# Reading an antibody interface on a helix-turn-helix regulator

How does an antibody grip a surface crowded with charged side chains? Such groups are comfortable in water, so a binder must repay the cost of covering them with hydrogen bonds, ion pairs or close packing. This is the problem posed by our site, a stretch of helix and loop on a helix-turn-helix transcriptional regulator from Paenibacillus sp. RUD330.

Target: MTQVGQKLGERLTGERHRRGMDQHQFSDKLKISRAALSHYEKGRREPSLTLIASFADTLGVSCDYLLGRTSDPGNGGFRDE

Starting antibody Fv: VH: QVQLVQSGAEVKKPGSSVKVSCKASGGSVRRYIISWVRQAPGQGLEWMGWITPSVDVTNYAQKFQGRVIITADESSNTAYMELNSLKSEDTAVYYCAKIRVRYDPSNPSVPTFDLDIWGQGTMVTVSS VL: DIVLTQTPLSLPVSLGDQASISCRSSQSLVESDPNISLHWYLQKPGQSPKLLIYKISNRASGVPDRFSGSGSGTDFTLKISRVEAEDLGVYFCSQIGPFSPITFGAGTKLELK

Modelled complex:
Amino acid sequence: MTQVGQKLGERLTGERHRRGMDQHQFSDKLKISRAALSHYEKGRREPSLTLIASFADTLGVSCDYLLGRTSDPGNGGFRDE
Amino acid sequence: QVQLVQSGAEVKKPGSSVKVSCKASGGSVRRYIISWVRQAPGQGLEWMGWITPSVDVTNYAQKFQGRVIITADESSNTAYMELNSLKSEDTAVYYCAKIRVRYDPSNPSVPTFDLDIWGQGTMVTVSS
Amino acid sequence: DIVLTQTPLSLPVSLGDQASISCRSSQSLVESDPNISLHWYLQKPGQSPKLLIYKISNRASGVPDRFSGSGSGTDFTLKISRVEAEDLGVYFCSQIGPFSPITFGAGTKLELK
């Protein structure tokens, strides 16, 4: 289990929670199965590069944010406060 | 600072529909969760549902499922709540409110929500 | 749904009195979901509700320190040390989290004797 994969899973969970969605709603928006989402969120499975890019586009965040290279989700993420 | 301005009061007949608007200024509606709460005269507050415009996902209170439609239009920066098949019991002030999400990306497992900015309210009167 | 029970429903006071308002949840908020927060709102006559206290005990911006919140588990309290005329109105407790329906207490009307 990689540190990058764990961070990606945490970022996906965080983006789901702050948008007020359960896993069924989120997996539908990401165009993946709920089971796949559960594995990605827990870091048990890493999505393909194509999926990571698609997640970033759907959420309006950068790939760098999803991969844990920055704390700034960009213009499309929710803001605290 | 974000402000929410709602459409004006409406008088409706039973069986009709009403659509209340909630225009955001000082921020983009895409960045928020917009909630709808109503208050019948002399009564408490009742949550109706919310929309997350960035992903176009709605969550409705079970009581209103099937009668309420909550939408958002990013081009006009406006959220809408439509309530169908009106009854006299739907006479109330309808509020939109912005949910503030407190979230730390370094500890993402525990976001917290509160209703920090409220619109001025829209009185909807249902009478024959 | 989590039911919030407020007491009293009506609280007559004189200006300068201390006031205490109770909110009890039907189940422990933290044991139900650690993402659920308990808040207090004030609705002055003819106005929309405004956030007063968030996450049990934190005052919202511009709220005077005569307001304090406390509690845990199922029992929560809002106190006003010295009631002023601008404090009159209806106080609501509320619970909210990312996965549960928002619920409100029935309200406590703070009014002059």

HC and LC mark the antibody's heavy and light chains, each numbered sequentially. Structures and binding changes alike come from a computational model, not from measurement. Each round modifies the reference, meaning the best design so far.

## Round 1: HC R31N and T58I

HC Arg31 sits in CDR-H1 near the like-charged target Arg79, while HC Thr58 in CDR-H2 grazes target Gln25. After both mutations, the binder is predicted to hold on about as tightly as the reference does. Asn31 and Ile58 only brush the target, so both positions seem peripheral. Neither mutation is kept.

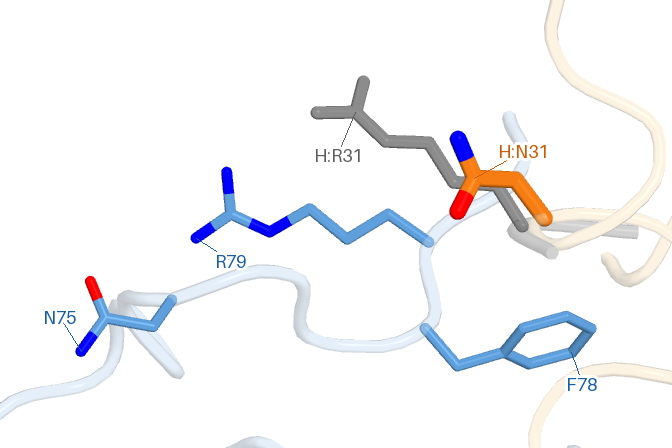
HC R31N near target Asn75, Phe78 and Arg79, with the old side chain gray, the new one orange and target residues blue. In every panel, a dashed line is a polar contact in that particular model; only those that persist from model to model count as bonds in the text.

## Round 2: HC R100N

HC Arg100, in CDR-H3, rests against target Glu81. Scoring R100N suggests poorer binding. The variant cannot be placed reliably, but a short, neutral side chain plausibly suits this acidic neighbor less well. Arg100 stays.

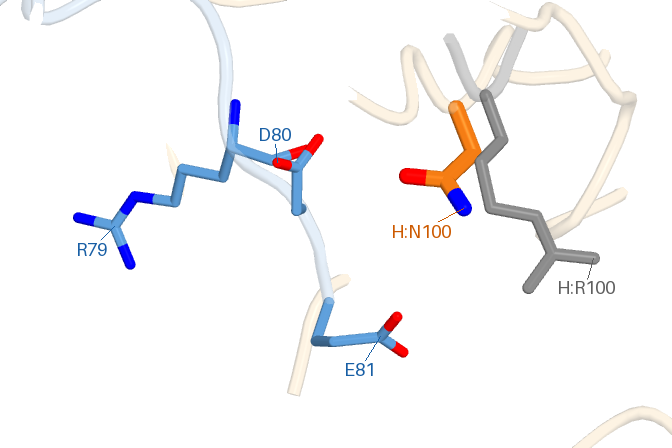
HC R100N with target Arg79, Asp80 and Glu81.

## Round 3: HC D104T

HC Asp104, also in CDR-H3, has no lasting contact with the target. Should D104T be adopted, the target is expected to be held more weakly. No dependable pose emerges, and contacts do not explain the loss. We keep Asp104.

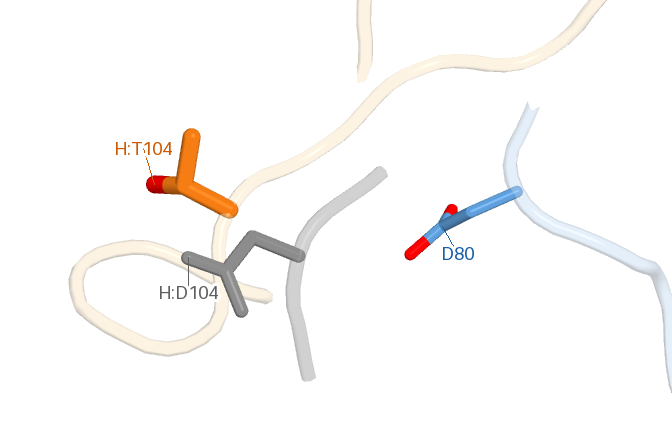
HC D104T with target Asp80.

## Round 4: HC F113E

HC Phe113 in CDR-H3 lies against target Arg18 and Gly20. Once F113E is made, the predicted interaction is undermined. The binding geometry becomes uncertain; presumably a carboxylate, even near an arginine, cannot replace the ring's broad packing surface. The mutation is dropped.

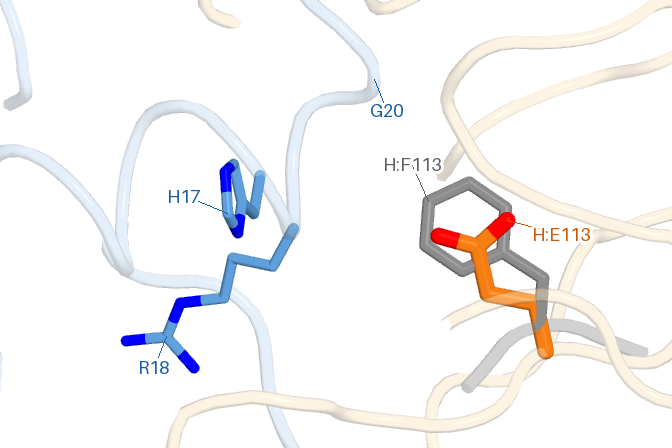
HC F113E, overlaid on the earlier design's pose, with target His17, Arg18 and Gly20.

## Round 5: HC T52N

HC Thr52 in CDR-H2 touches target Arg19 and hydrogen-bonds to its backbone. When T52N is introduced, predicted binding improves. Asn52 retains the bond but gives up that packing. HC Trp50 now meets target Gly20, while contacts from HC Ile33 to Arg19 and from HC Val55 and Val57 to target Lys29 disappear. The amide may let the loop settle more favorably. This becomes the reference.

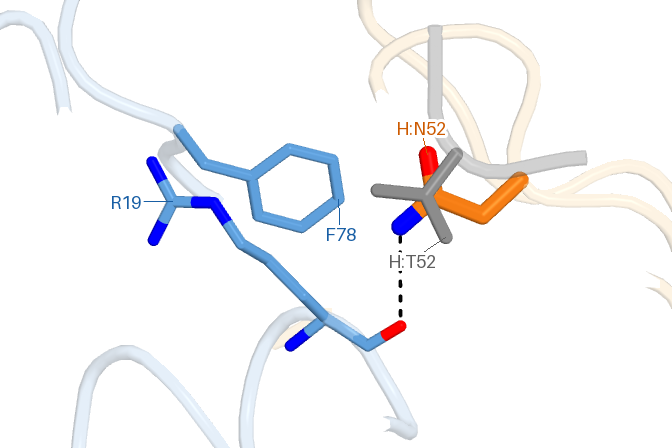
HC T52N with target Arg19 and Phe78.

## Round 6: HC R102K and F113W

In CDR-H3, HC Arg102 has no steady partner, and HC Phe113 now leans on target Arg18. The pair seems to enhance predicted affinity greatly. Lys102 likewise finds no steady partner, while Trp113 lies against target Gly20. Glycine leaves backbone exposed, which could suit a broad indole ring, although this round cannot apportion credit. Both mutations carry forward.

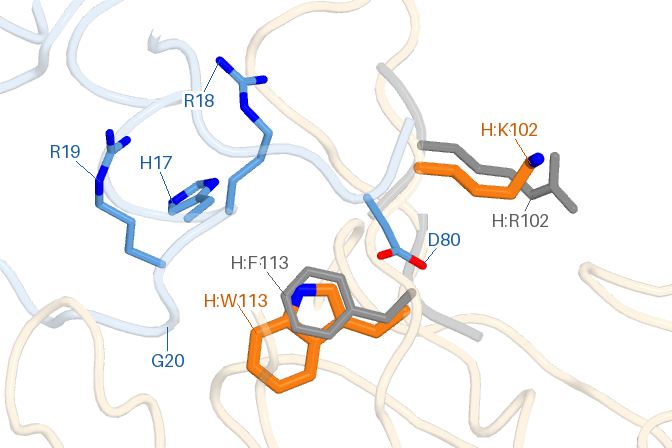
HC F113W and R102K with target His17, Arg18, Arg19, Gly20 and Asp80.

## Round 7: HC V55H and P105I

HC Val55 in CDR-H2 nestles against target Arg19, Met21 and Lys29; HC Pro105 in CDR-H3 skims target Ser71. After these mutations, the modelled binder holds on far more loosely than the reference. Yet His55 adds hydrogen bonds to Arg19 and Lys29, and Ile105 presses against Ser71. Burying a polar ring or losing proline's rigidity might outweigh the added contacts. Both are discarded.

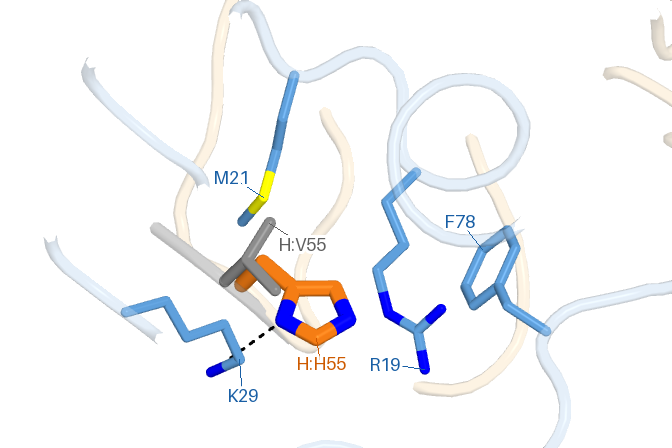
HC V55H with target Arg19, Met21, Lys29 and Phe78.

## Round 8: HC Y103R and S109P

Both positions lie in CDR-H3. HC Tyr103 contacts target Arg18, Tyr65 and Arg79 and hydrogen-bonds to the Ser71 backbone. HC Ser109 touches target Thr13, bonds to the Glu10 backbone, and bonds through its own backbone to His17. Scoring the pair suggests much poorer binding, with no trustworthy pose. Arg103 would face other arginines, and Pro109 lacks both hydroxyl and backbone NH, so either could be responsible. The reference stands.

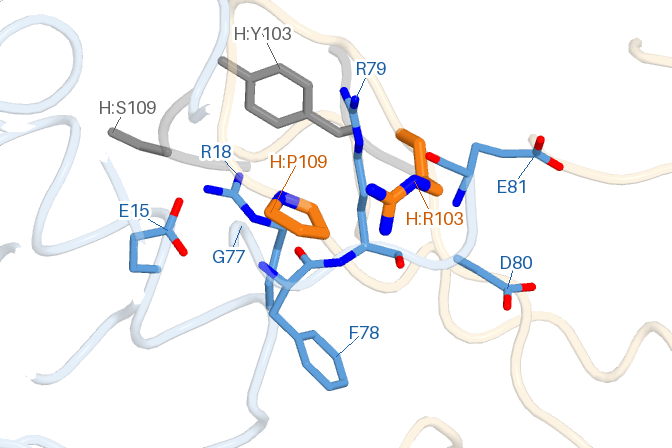
HC Y103R and S109P, overlaid on the earlier design's pose, with target residues including Arg18, Phe78, Arg79 and Asp80.

## Round 9: HC Y32R and T112S

HC Tyr32 in CDR-H1 grazes target Asp80, and HC Thr112 in CDR-H3 makes no stable contact. Should both mutations be adopted, the model expects a weaker hold. Arg32 reaches target Glu81 and HC Ser109 gains packing with Glu10, while Ser112 remains unengaged. However, HC Val101 and Pro108 lose backbone hydrogen bonds to target Asp80 and Arg18, and HC Val57 leaves Gln25. These losses probably outweigh the gains, and neither mutation is retained.

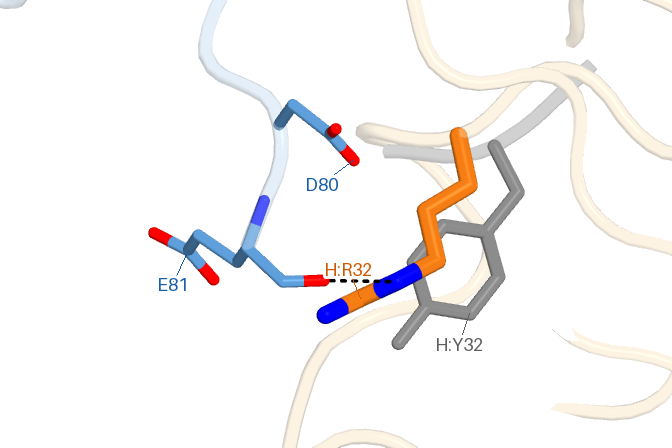
HC Y32R with target Asp80 and Glu81.

## Round 10: HC S109I

HC Ser109 again meets the target helix at Glu10, Thr13 and His17. Once S109I is made, the computed interaction is strengthened. Ile109 surrenders the hydrogen bond to Glu10 but lies against both Glu10 and Thr13, preserving the backbone bond to His17. Covering the nonpolar parts of these residues appears more valuable than the hydroxyl's bond. This is the new reference.

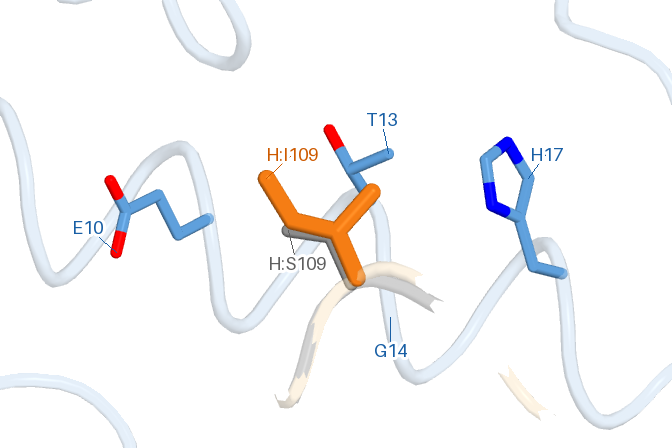
HC S109I with target Glu10, Thr13, Gly14 and His17.

## Round 11: HC P53I

HC Pro53 in CDR-H2 has no persistent target contact. When P53I is introduced, predicted binding is essentially unchanged. Ile53 is equally uninvolved. Elsewhere, HC Arg100 and Lys102 form salt bridges with target Glu81, perhaps too exposed to water to add much. Pro53 remains.

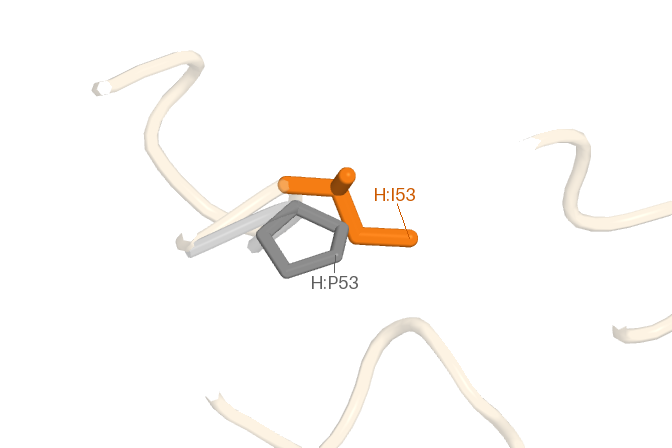
HC P53I, with no target residue close enough to draw.

## Round 12: HC K102R and D116N

In CDR-H3, HC Lys102 brushes target Glu81, and HC Asp116 sits near the like-charged target Asp80. The mutations seem to leave computed affinity intact. Arg102 only skims target Arg18, and Asn116 has no steady contact. Restoring arginine without evident cost hints that Trp113 drove the gain in round 6, though D116N could mask an effect. Neither is adopted.

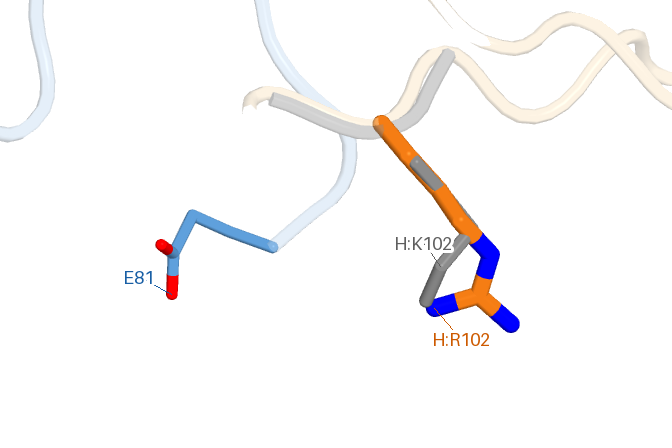
HC K102R with target Glu81.

## Round 13: HC R31Y and P105L

HC Arg31 lightly touches target Asn75 and Phe78, as HC Pro105 does Ser71. After both mutations, the predicted hold is far looser. Tyr31 remains marginal and Leu105 has no steady contact. HC Asn52 leaves target Phe78, and HC Val101 and Tyr103 lose their hydrogen bonds to the Asp80 and Ser71 backbones. Together with round 7, this suggests that Pro105 shapes CDR-H3, although it is never changed alone. We keep the reference.

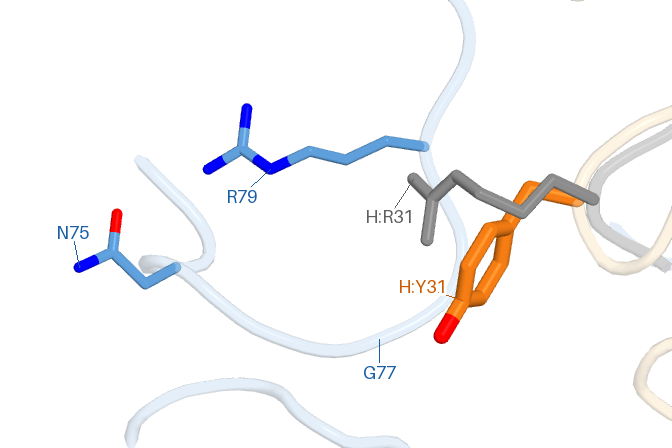
HC R31Y with target Asn75, Gly77 and Arg79.

## Round 14: HC K98N

HC Lys98, at the base of CDR-H3, forms a salt bridge with target Asp80. Scoring K98N suggests much poorer binding. Asn98 loses that link, HC Arg100 and Val101 also release Asp80, and HC Asn52 leaves Phe78. New contacts from HC Tyr103 to target Tyr65 and HC Pro108 to Glu10 do not compensate. Lys98 probably anchors the target's tail, and it stays.

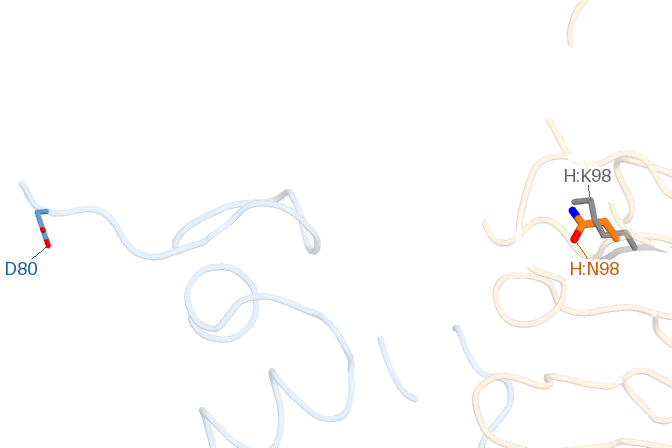
HC K98N with target Asp80.

## Round 15: HC V57D and P111W

HC Val57 in CDR-H2 contacts target Met21 and Gln25; HC Pro111 in CDR-H3 fits against His17 and Arg18. Should both mutations be adopted, the target is predicted to be held far more weakly. The model finds no convincing arrangement. Charge beside methionine, bulk against the helix, or both may be to blame. Both are set aside.

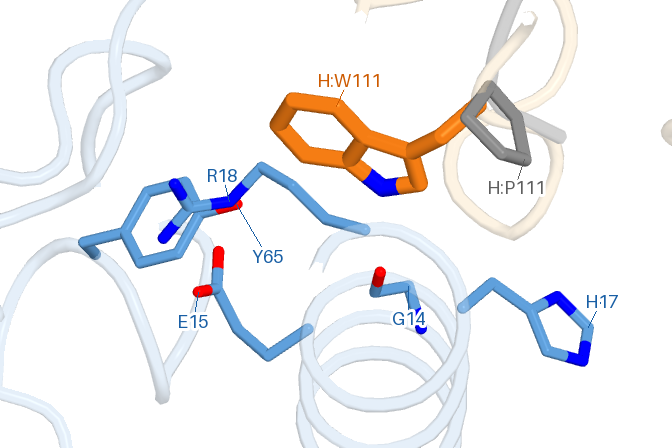
HC P111W with target Gly14, Glu15, His17, Arg18 and Tyr65.

## Round 16: HC P111D and W113F

HC Pro111 adjoins target His17 and Arg18, while HC Trp113 covers Gly20. Once both are replaced, the modelled interaction is severely undermined, and the pose is unresolved. Aspartate may disrupt proline's snug fit, and phenylalanine offers less surface than tryptophan, but their effects cannot be separated. Neither carries forward.

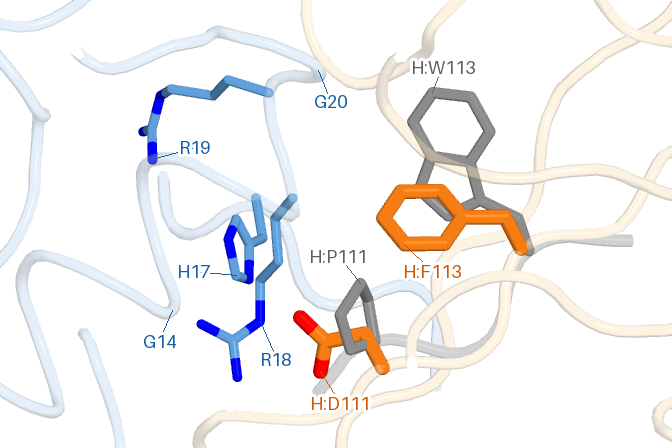
HC P111D and W113F with target Gly14, His17, Arg18, Arg19 and Gly20.

## The resulting design

The best design is the round 10 reference, carrying HC T52N, R102K, S109I and F113W. It is predicted to bind far better than the start, with a confidently modelled interface.

Final sequence: VH: QVQLVQSGAEVKKPGSSVKVSCKASGGSVRRYIISWVRQAPGQGLEWMGWINPSVDVTNYAQKFQGRVIITADESSNTAYMELNSLKSEDTAVYYCAKIRVKYDPSNPIVPTWDLDIWGQGTMVTVSS VL: DIVLTQTPLSLPVSLGDQASISCRSSQSLVESDPNISLHWYLQKPGQSPKLLIYKISNRASGVPDRFSGSGSGTDFTLKISRVEAEDLGVYFCSQIGPFSPITFGAGTKLELK

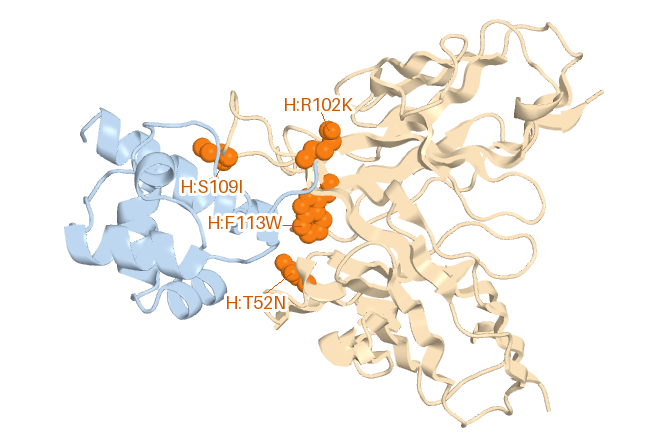
The final complex, with the target pale blue, the binder pale orange and side chains that differ from the start as orange spheres.

## What this target wants

Along the target helix and following turn, the predictions favor close packing: nonpolar HC Ile109 against Glu10 and Thr13, compact HC Pro111 against His17 and Arg18, and a large aromatic, HC Trp113, over Gly20. HC Trp50, Val55 and Val57 and LC Phe99 extend this cover around Gly20 and Met21, while HC Asn52 supplies a hydrogen bond to the Arg19 backbone.

At the target's tail, they favor positive HC Lys98 and Arg100 near Asp80, the HC Val101 backbone bond to that residue, and aromatic HC Tyr103 between Arg18 and Arg79.

They discourage acidic replacements at the packing positions and changes to HC Asp104 or the CDR-H3 prolines at 105 and 111, though the proline evidence comes only from paired mutations. Extra polar contacts at the edge, such as salt bridges to target Glu81, bring no predicted benefit here.